# Side-chain swaps in a minibinder against a bacterial thioesterase

The target is a bacterial thioesterase: MSEPVPTRADYPHFLAIPTRWKDNDIYGHVNNVEYYSYFDTVICHYLIKAGGLDIHKGDVVGVAVETKCTYRRSVAFPDVIDAGLRVARLGNSSVRYEIGLFRQGDDEIAAEGYFVHVFVTRGTQKPVPIPPGIRAALAKLAVA

The starting minibinder: SEVEEIVRYLREKSRNGEYISEEEFEELKRRMRAAADEYRIVALEVNFPDGPEFYLLRLGYNPD

Folding the sequences together gives this model.
């Protein structure tokens, strides 16, 4: 194993995400594709609430351009997920987030990975610098 | 196209249970991003010696 498994202490920001009945597959566990939705949720919630991203009137949006997810332990409805978020790289127009998903009450990570946004204008979809308010909020989550 | 050739190569490796190194995968990603002339989404399962990883790539947007 080349890298240690992340712990809760490795993430400066958390969002509690209740799983839903529909998230379970027929075998009684959250379908792996839903983990992408949880990554997206903690990221976009932070961008809106802390970064001031205006999803209705703003000209700039984040486009997801790369994700990786490592699945370690099963999660199932009605678990609540503590979704941890950190920023591994803050570029001019792009940001690499790292996410850890923990079952509430469980210190063993259930899934972890990374997620990359490129910020673009809504109409042209051309890359633009990360807006200053968003950059400031993301910088608060940056790791060494 | 080069993107299609690389995707086919990666999917054949995965189908056959064959490993690639992280270094080779990073190089193939760079080649796909450089060669992409249109937006497309590529989903890949890649077998590394440490285990399989699932990637979703949106080509046509290059992170800086």

All structures and binding effects described here are computed, and none is measured.

## Mutant 1: R33->Q and R58->T

The R33->Q, R58->T variant shows poorer predicted binding than the starting design, our first baseline. The binder's R33 forms a salt bridge with target E66 and a hydrogen bond to V65's backbone, while its R58 lies against target V63 and V65 and bonds to the backbone there. The mutant cannot be placed reliably. Its shorter, neutral side chains may lack the reach or charge needed.

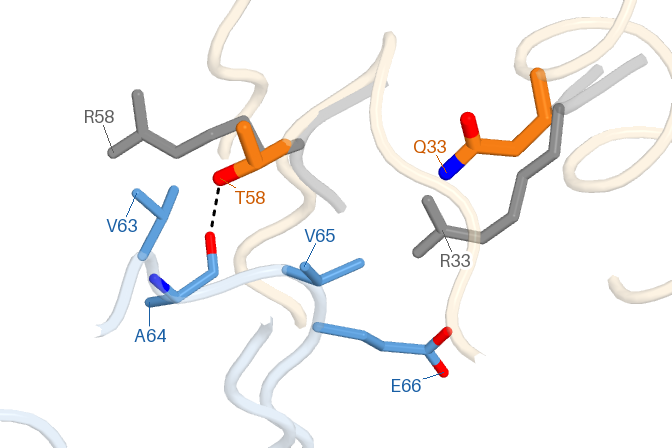
R33->Q and R58->T, with old side chains in gray, new ones in orange and target V63, A64, V65 and E66 in blue. Throughout, dashed lines are the polar contacts of just the one model drawn; only those that persist from model to model count as bonds in the text.

## Mutant 2: K29->L

Carrying K29->L, the binder is expected to attach less firmly. The lysine pairs with target E66 and hydrogen-bonds to target Y114. Leucine's side chain can do neither, which may explain why no clear binding mode emerges.

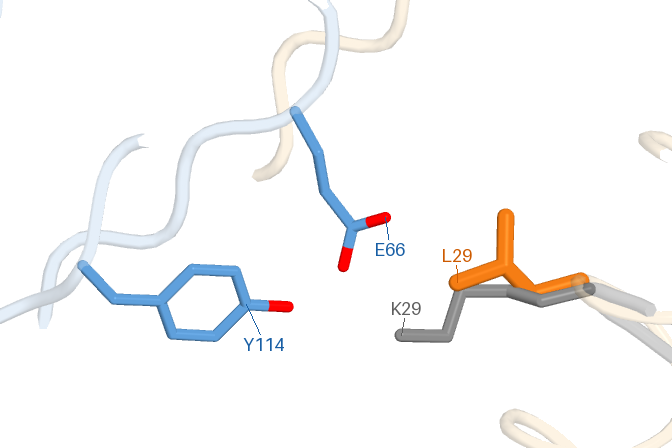
K29->L beside target E66 and Y114.

## Mutant 3: D64->L

Against the baseline, D64->L is predicted to be worse. The binder's terminal aspartate makes a web of hydrogen bonds with target N92, S93 and S94. Leucine's greasy side chain probably suits this polar turn poorly, and the binder's position becomes uncertain.

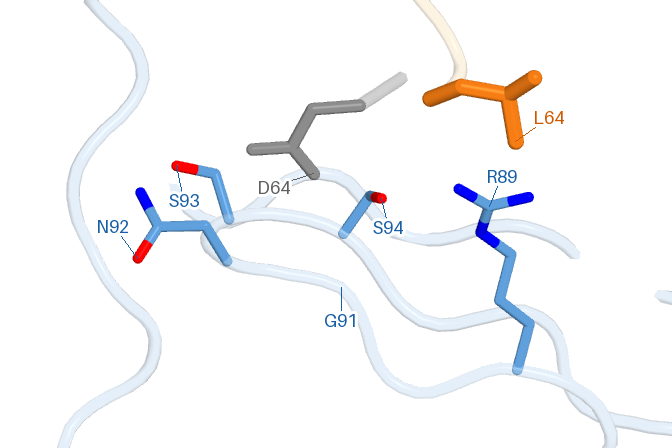
D64->L near target R89, N92, S93 and S94.

## Mutant 4: Y39->M, F54->M and L56->K

With Y39->M, F54->M and L56->K in place, modelled binding is weaker than the baseline's. Binder F54 and L56 pair backbone to backbone with target C69 and T67, and the phenylalanine rests against target Y71. Binder Y39 only grazes target Q125. Losing the aromatic contact with Y71 may matter, but with no dependable structure and no swap isolated, the cause stays open.

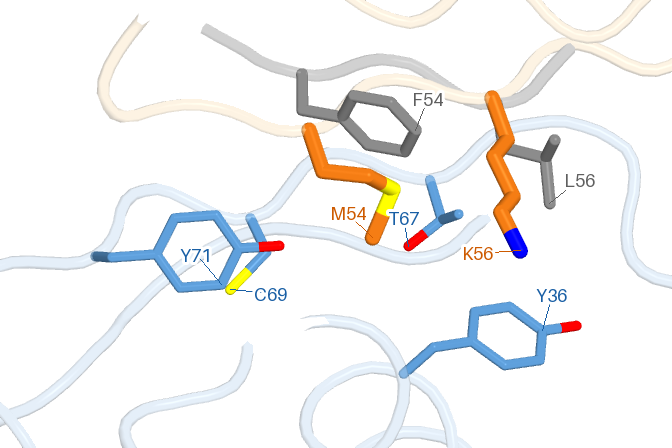
F54->M and L56->K with target Y36, T67, C69 and Y71.

## Mutant 5: K29->R, N62->F and D64->N

The K29->R, N62->F, D64->N variant shows poorer computed binding, so the starting design remains the baseline. Binder N62 hardly reaches target V118, whereas the other swaps alter the partners of target E66 and the N92–S94 turn. Even conservative changes may disturb such polar contacts, though the mutant's placement is too doubtful to tell.

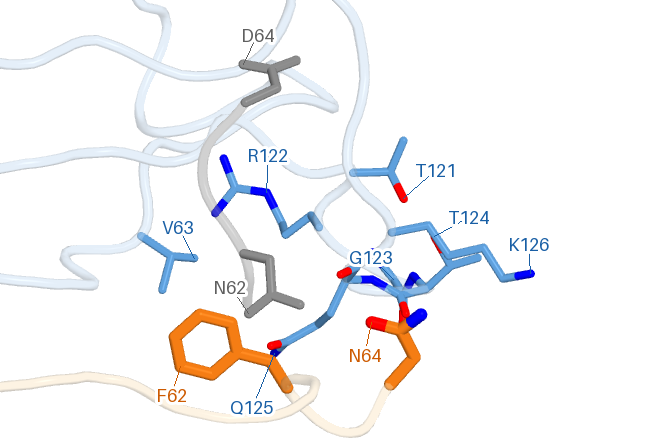
D64->N and N62->F, with the mutant laid onto the earlier design's pose, near target V63 and T121 through K126.

## Mutant 6: E53->H

Carrying E53->H, the binder is predicted to attach more firmly, and this becomes the baseline. Both residues lie against target K68 and T70 and hydrogen-bond to T70, so the contacts do not explain the gain.

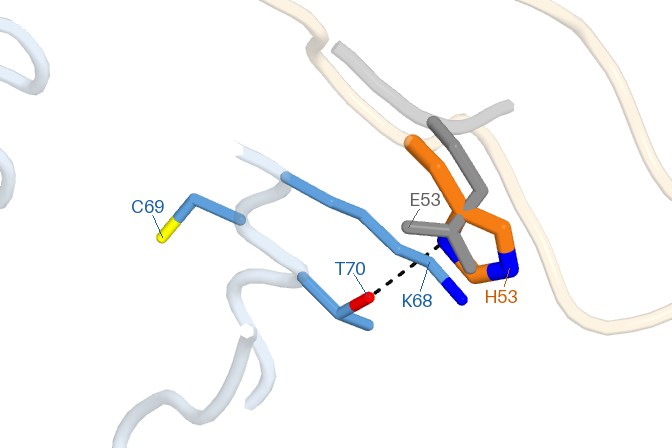
E53->H alongside target K68, C69 and T70.

## Mutant 7: P52->S, Y55->K and N62->D

Compared with the baseline, P52->S, Y55->K and N62->D give better predicted binding, and all are kept. S52 meets target T70, where proline had no lasting contact. Position 55 leaves target K68 to lie against Y36 and T67, pairing with T67's backbone. D62 remains peripheral.

The binder's strand appears to slip by one residue: its H53 now reaches target Y36 and C69, while its F54 faces target E66 and K68. Binder E22 and F48 also engage K68, although binder K29 and R33 lose their hydrogen bonds to target Y114 and V65. Removing a rigid proline might permit this shift, but no swap can take sole credit.

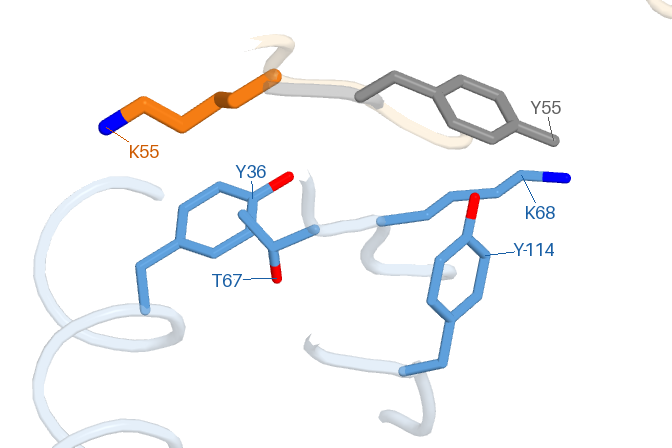
Y55->K among target Y36, T67, K68 and Y114.

## Mutant 8: H53->M and F54->Y

With H53->M and F54->Y in place, binding is predicted to be weaker than the baseline's. H53 nestles against target Y36 and Y71 and hydrogen-bonds to Y36, while methionine keeps only the backbone pairing with target C69. Y54 adds a hydrogen bond to target E66, apparently too little to compensate.

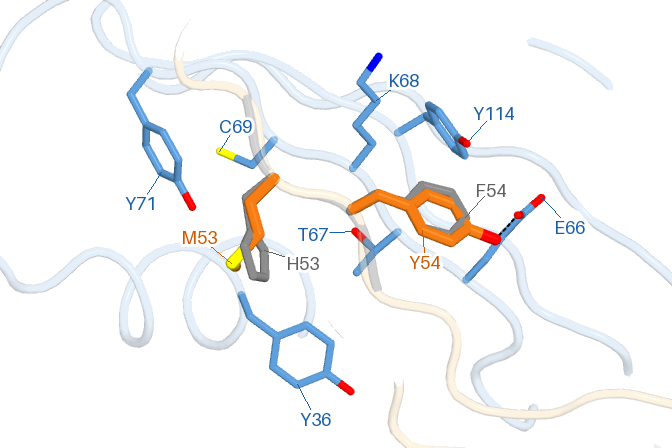
H53->M and F54->Y with target Y36, E66, K68, C69 and Y71.

## Mutant 9: F48->R, D62->E and P63->Q

The F48->R, D62->E, P63->Q variant shows far poorer predicted binding and has no trustworthy placement. Binder F48 leans on target K68, where arginine could bring charge repulsion. The tail swaps may contribute too: P63's backbone bonds to target S94, though D62 only brushes the surface.

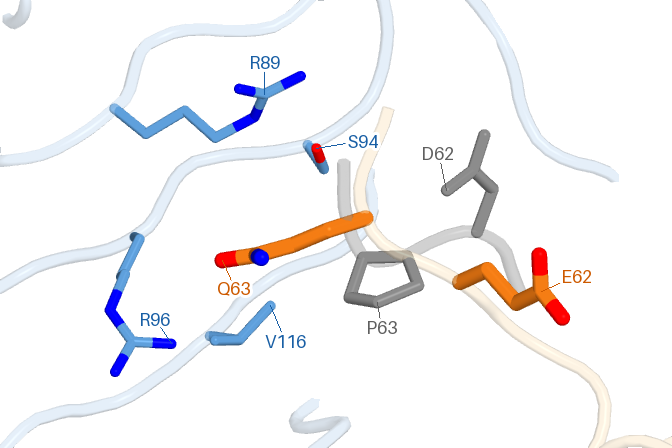
P63->Q and D62->E near target R89, S94, R96 and V116.

## Mutant 10: F54->L and L57->I

Carrying F54->L and L57->I, the binder is expected to hold on more firmly, and both swaps enter the baseline. L54 covers target E66 and K68 as phenylalanine did. I57 loses the packing against target V65 but keeps their backbone pairing and its contact with A64. Binder L56 now touches target E66, while binder E26 comes unfavorably close to that same acid. A snugger strand is plausible, but the contacts give no clear explanation.

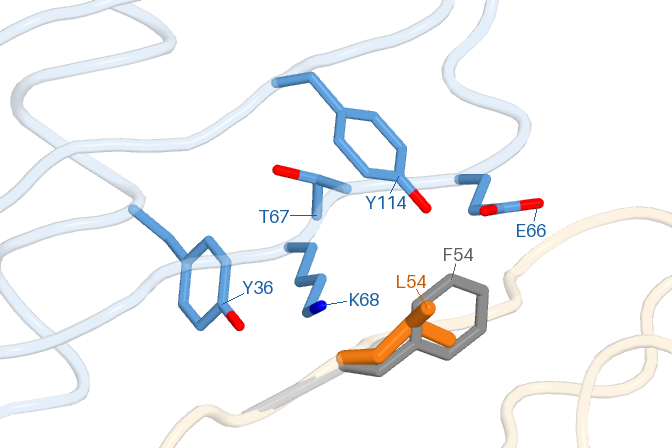
F54->L facing target Y36, E66, T67, K68 and Y114.

## Mutant 11: F48->L, L54->E and R58->L

Set against the baseline, F48->L, L54->E and R58->L give a far worse prediction, with no settled binding mode. Glutamate at 54 would put a negative charge beside target E66. The other swaps remove the ring against target K68 and the arginine along V63–V65. Any of these could hurt.

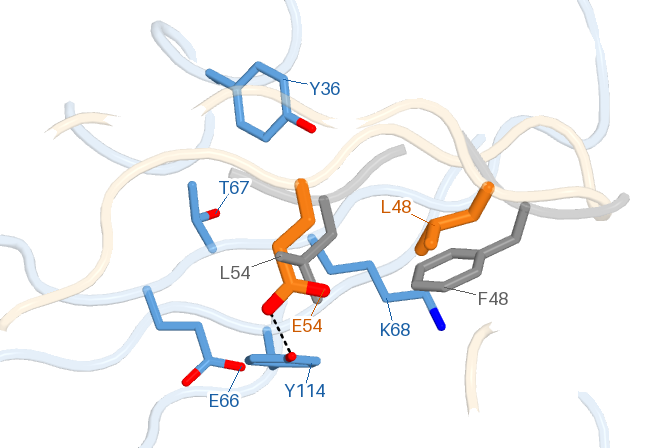
L54->E and F48->L around target E66, T67 and K68.

## Mutant 12: S52->T and H53->F

With S52->T and H53->F in place, computed binding is far weaker than the baseline's. T52 gains a hydrogen bond to target T70 and touches K68. F53 stays with target C69 but loses histidine's contacts with Y36 and Y71. As with methionine, this suggests that hydrophobic bulk cannot replace a compact, hydrogen-bonding ring.

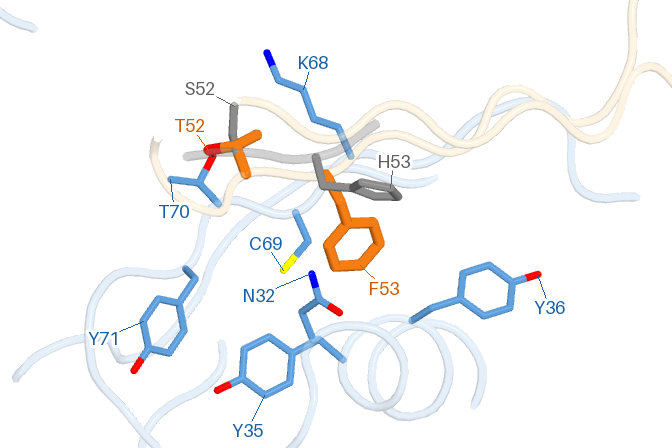
H53->F and S52->T with target Y36, K68, C69, T70 and Y71.

## Mutant 13: E22->D, L54->M and D64->S

The E22->D, L54->M, D64->S variant shows much poorer modelled binding. E22 forms a salt bridge with target K68, which the shorter aspartate scarcely reaches. M54 keeps leucine's partners, but binder L56 loses target E66. D64 is only loosely engaged in this baseline, and serine gains a backbone bond to target S94. The broken salt bridge is a likely culprit, though it is not tested alone.

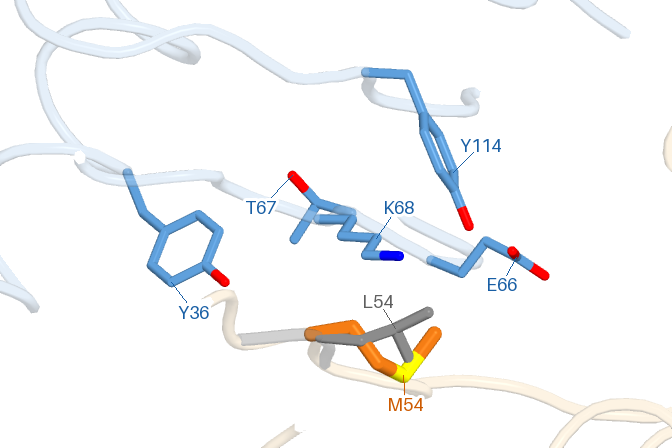
L54->M beside target E66, K68 and Y114.

## Mutant 14: E22->D, L54->M and I57->K

Carrying E22->D, L54->M and I57->K, the binder is predicted to attach far less firmly, and where it sits is unclear. Besides again shortening the partner of target K68, this mutant puts a charge where I57 meets the nonpolar target A64. The repeated large loss casts suspicion on E22->D and L54->M without separating them.

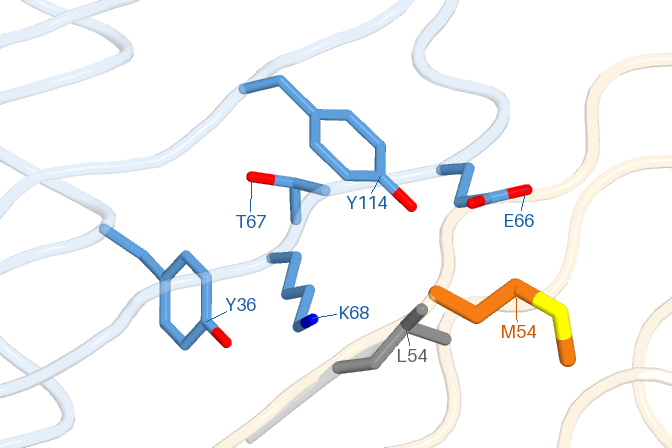
L54->M, with the mutant laid onto the earlier design's pose, beside target E66, K68 and Y114.

## Mutant 15: E27->D and P63->M

Relative to the baseline, E27->D with P63->M is predicted to bind better, and both carry forward. Proline only skims target R89, S94 and V116, while methionine settles against these plus V95 and R96. Binder D64 gains a hydrogen bond to target S93, though binder R33 loses its salt bridge with target E66. Position 27 makes no lasting contact in either form, so the long, flexible methionine is the likelier contributor.

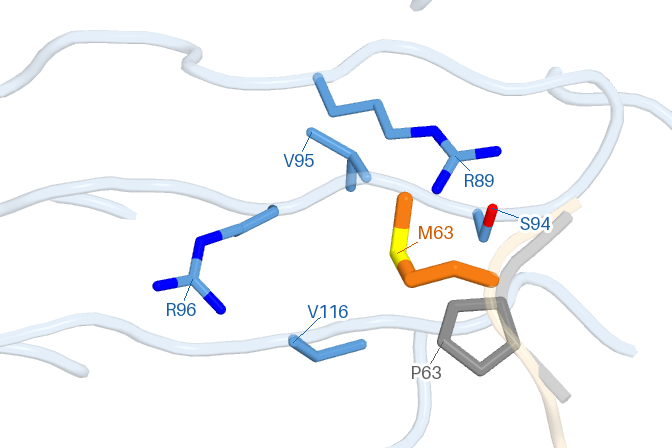
P63->M among target R89, S94, V95, R96 and V116.

## Mutant 16: D64->P

With D64->P in place, expected binding is weaker, and the baseline stands. The hydrogen bonds to target N92, S93 and S94 vanish, and binder M63 loses target R89, V95 and R96. Like leucine, proline has no polar side chain to offer, and its rigidity may also displace its neighbor.

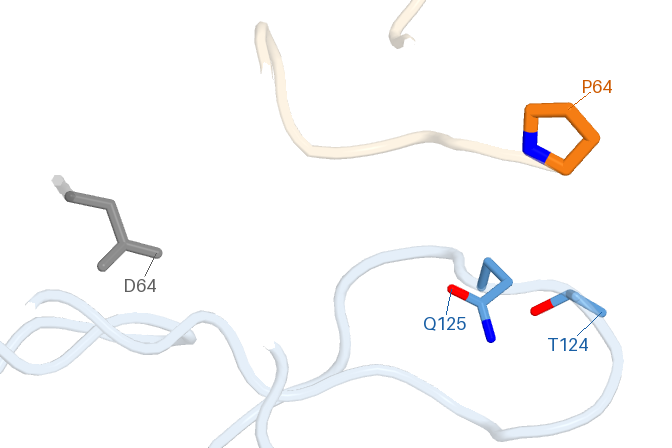
D64->P, with the old binder laid onto the new pose, near target T124 and Q125.

## The final design

Mutant 15 is the best overall, with a confidently modelled interface and far better predicted binding than the start. It carries E27->D, P52->S, E53->H, F54->L, Y55->K, L57->I, N62->D and P63->M.

Its sequence: SEVEEIVRYLREKSRNGEYISEEEFEDLKRRMRAAADEYRIVALEVNFPDGSHLKLIRLGYDMD

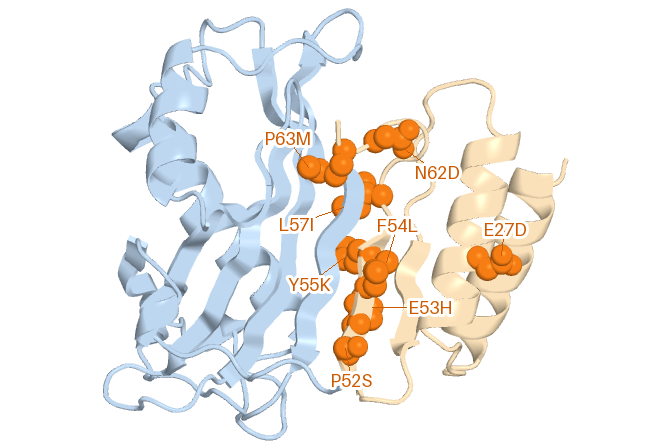
The whole final complex, with the target in pale blue, the binder in pale orange and side chains that differ from the start as orange spheres.

## What this target wants

The predictions favor a binder that pairs its backbone with target V65, T67 and C69, here through positions 53, 55, 57 and 58. Along that stretch they favor histidine at 53 against target Y36 and Y71, leucine at 54 across target E66 and K68, lysine at 55 beside target Y36, a branched hydrophobic residue at 57 and arginine at 58.

Around the strand, they favor opposite charges, with binder E22 facing target K68 and binder K29 facing target E66, plus the binder's F48 ring against K68. In the tail, aromatic Y61 covers target V65, V118 and V120, flexible M63 fills the patch near target V116, and polar D64 holds the target's N92–S94 turn.

Single swaps argue against leucine at 29 and leucine or proline at 64. Combined swaps suggest, less directly, avoiding a shorter acid at 22, hydrophobic replacements at 53, methionine at 54, the loss of arginine at 58 and new charges at 48, 54 or 57.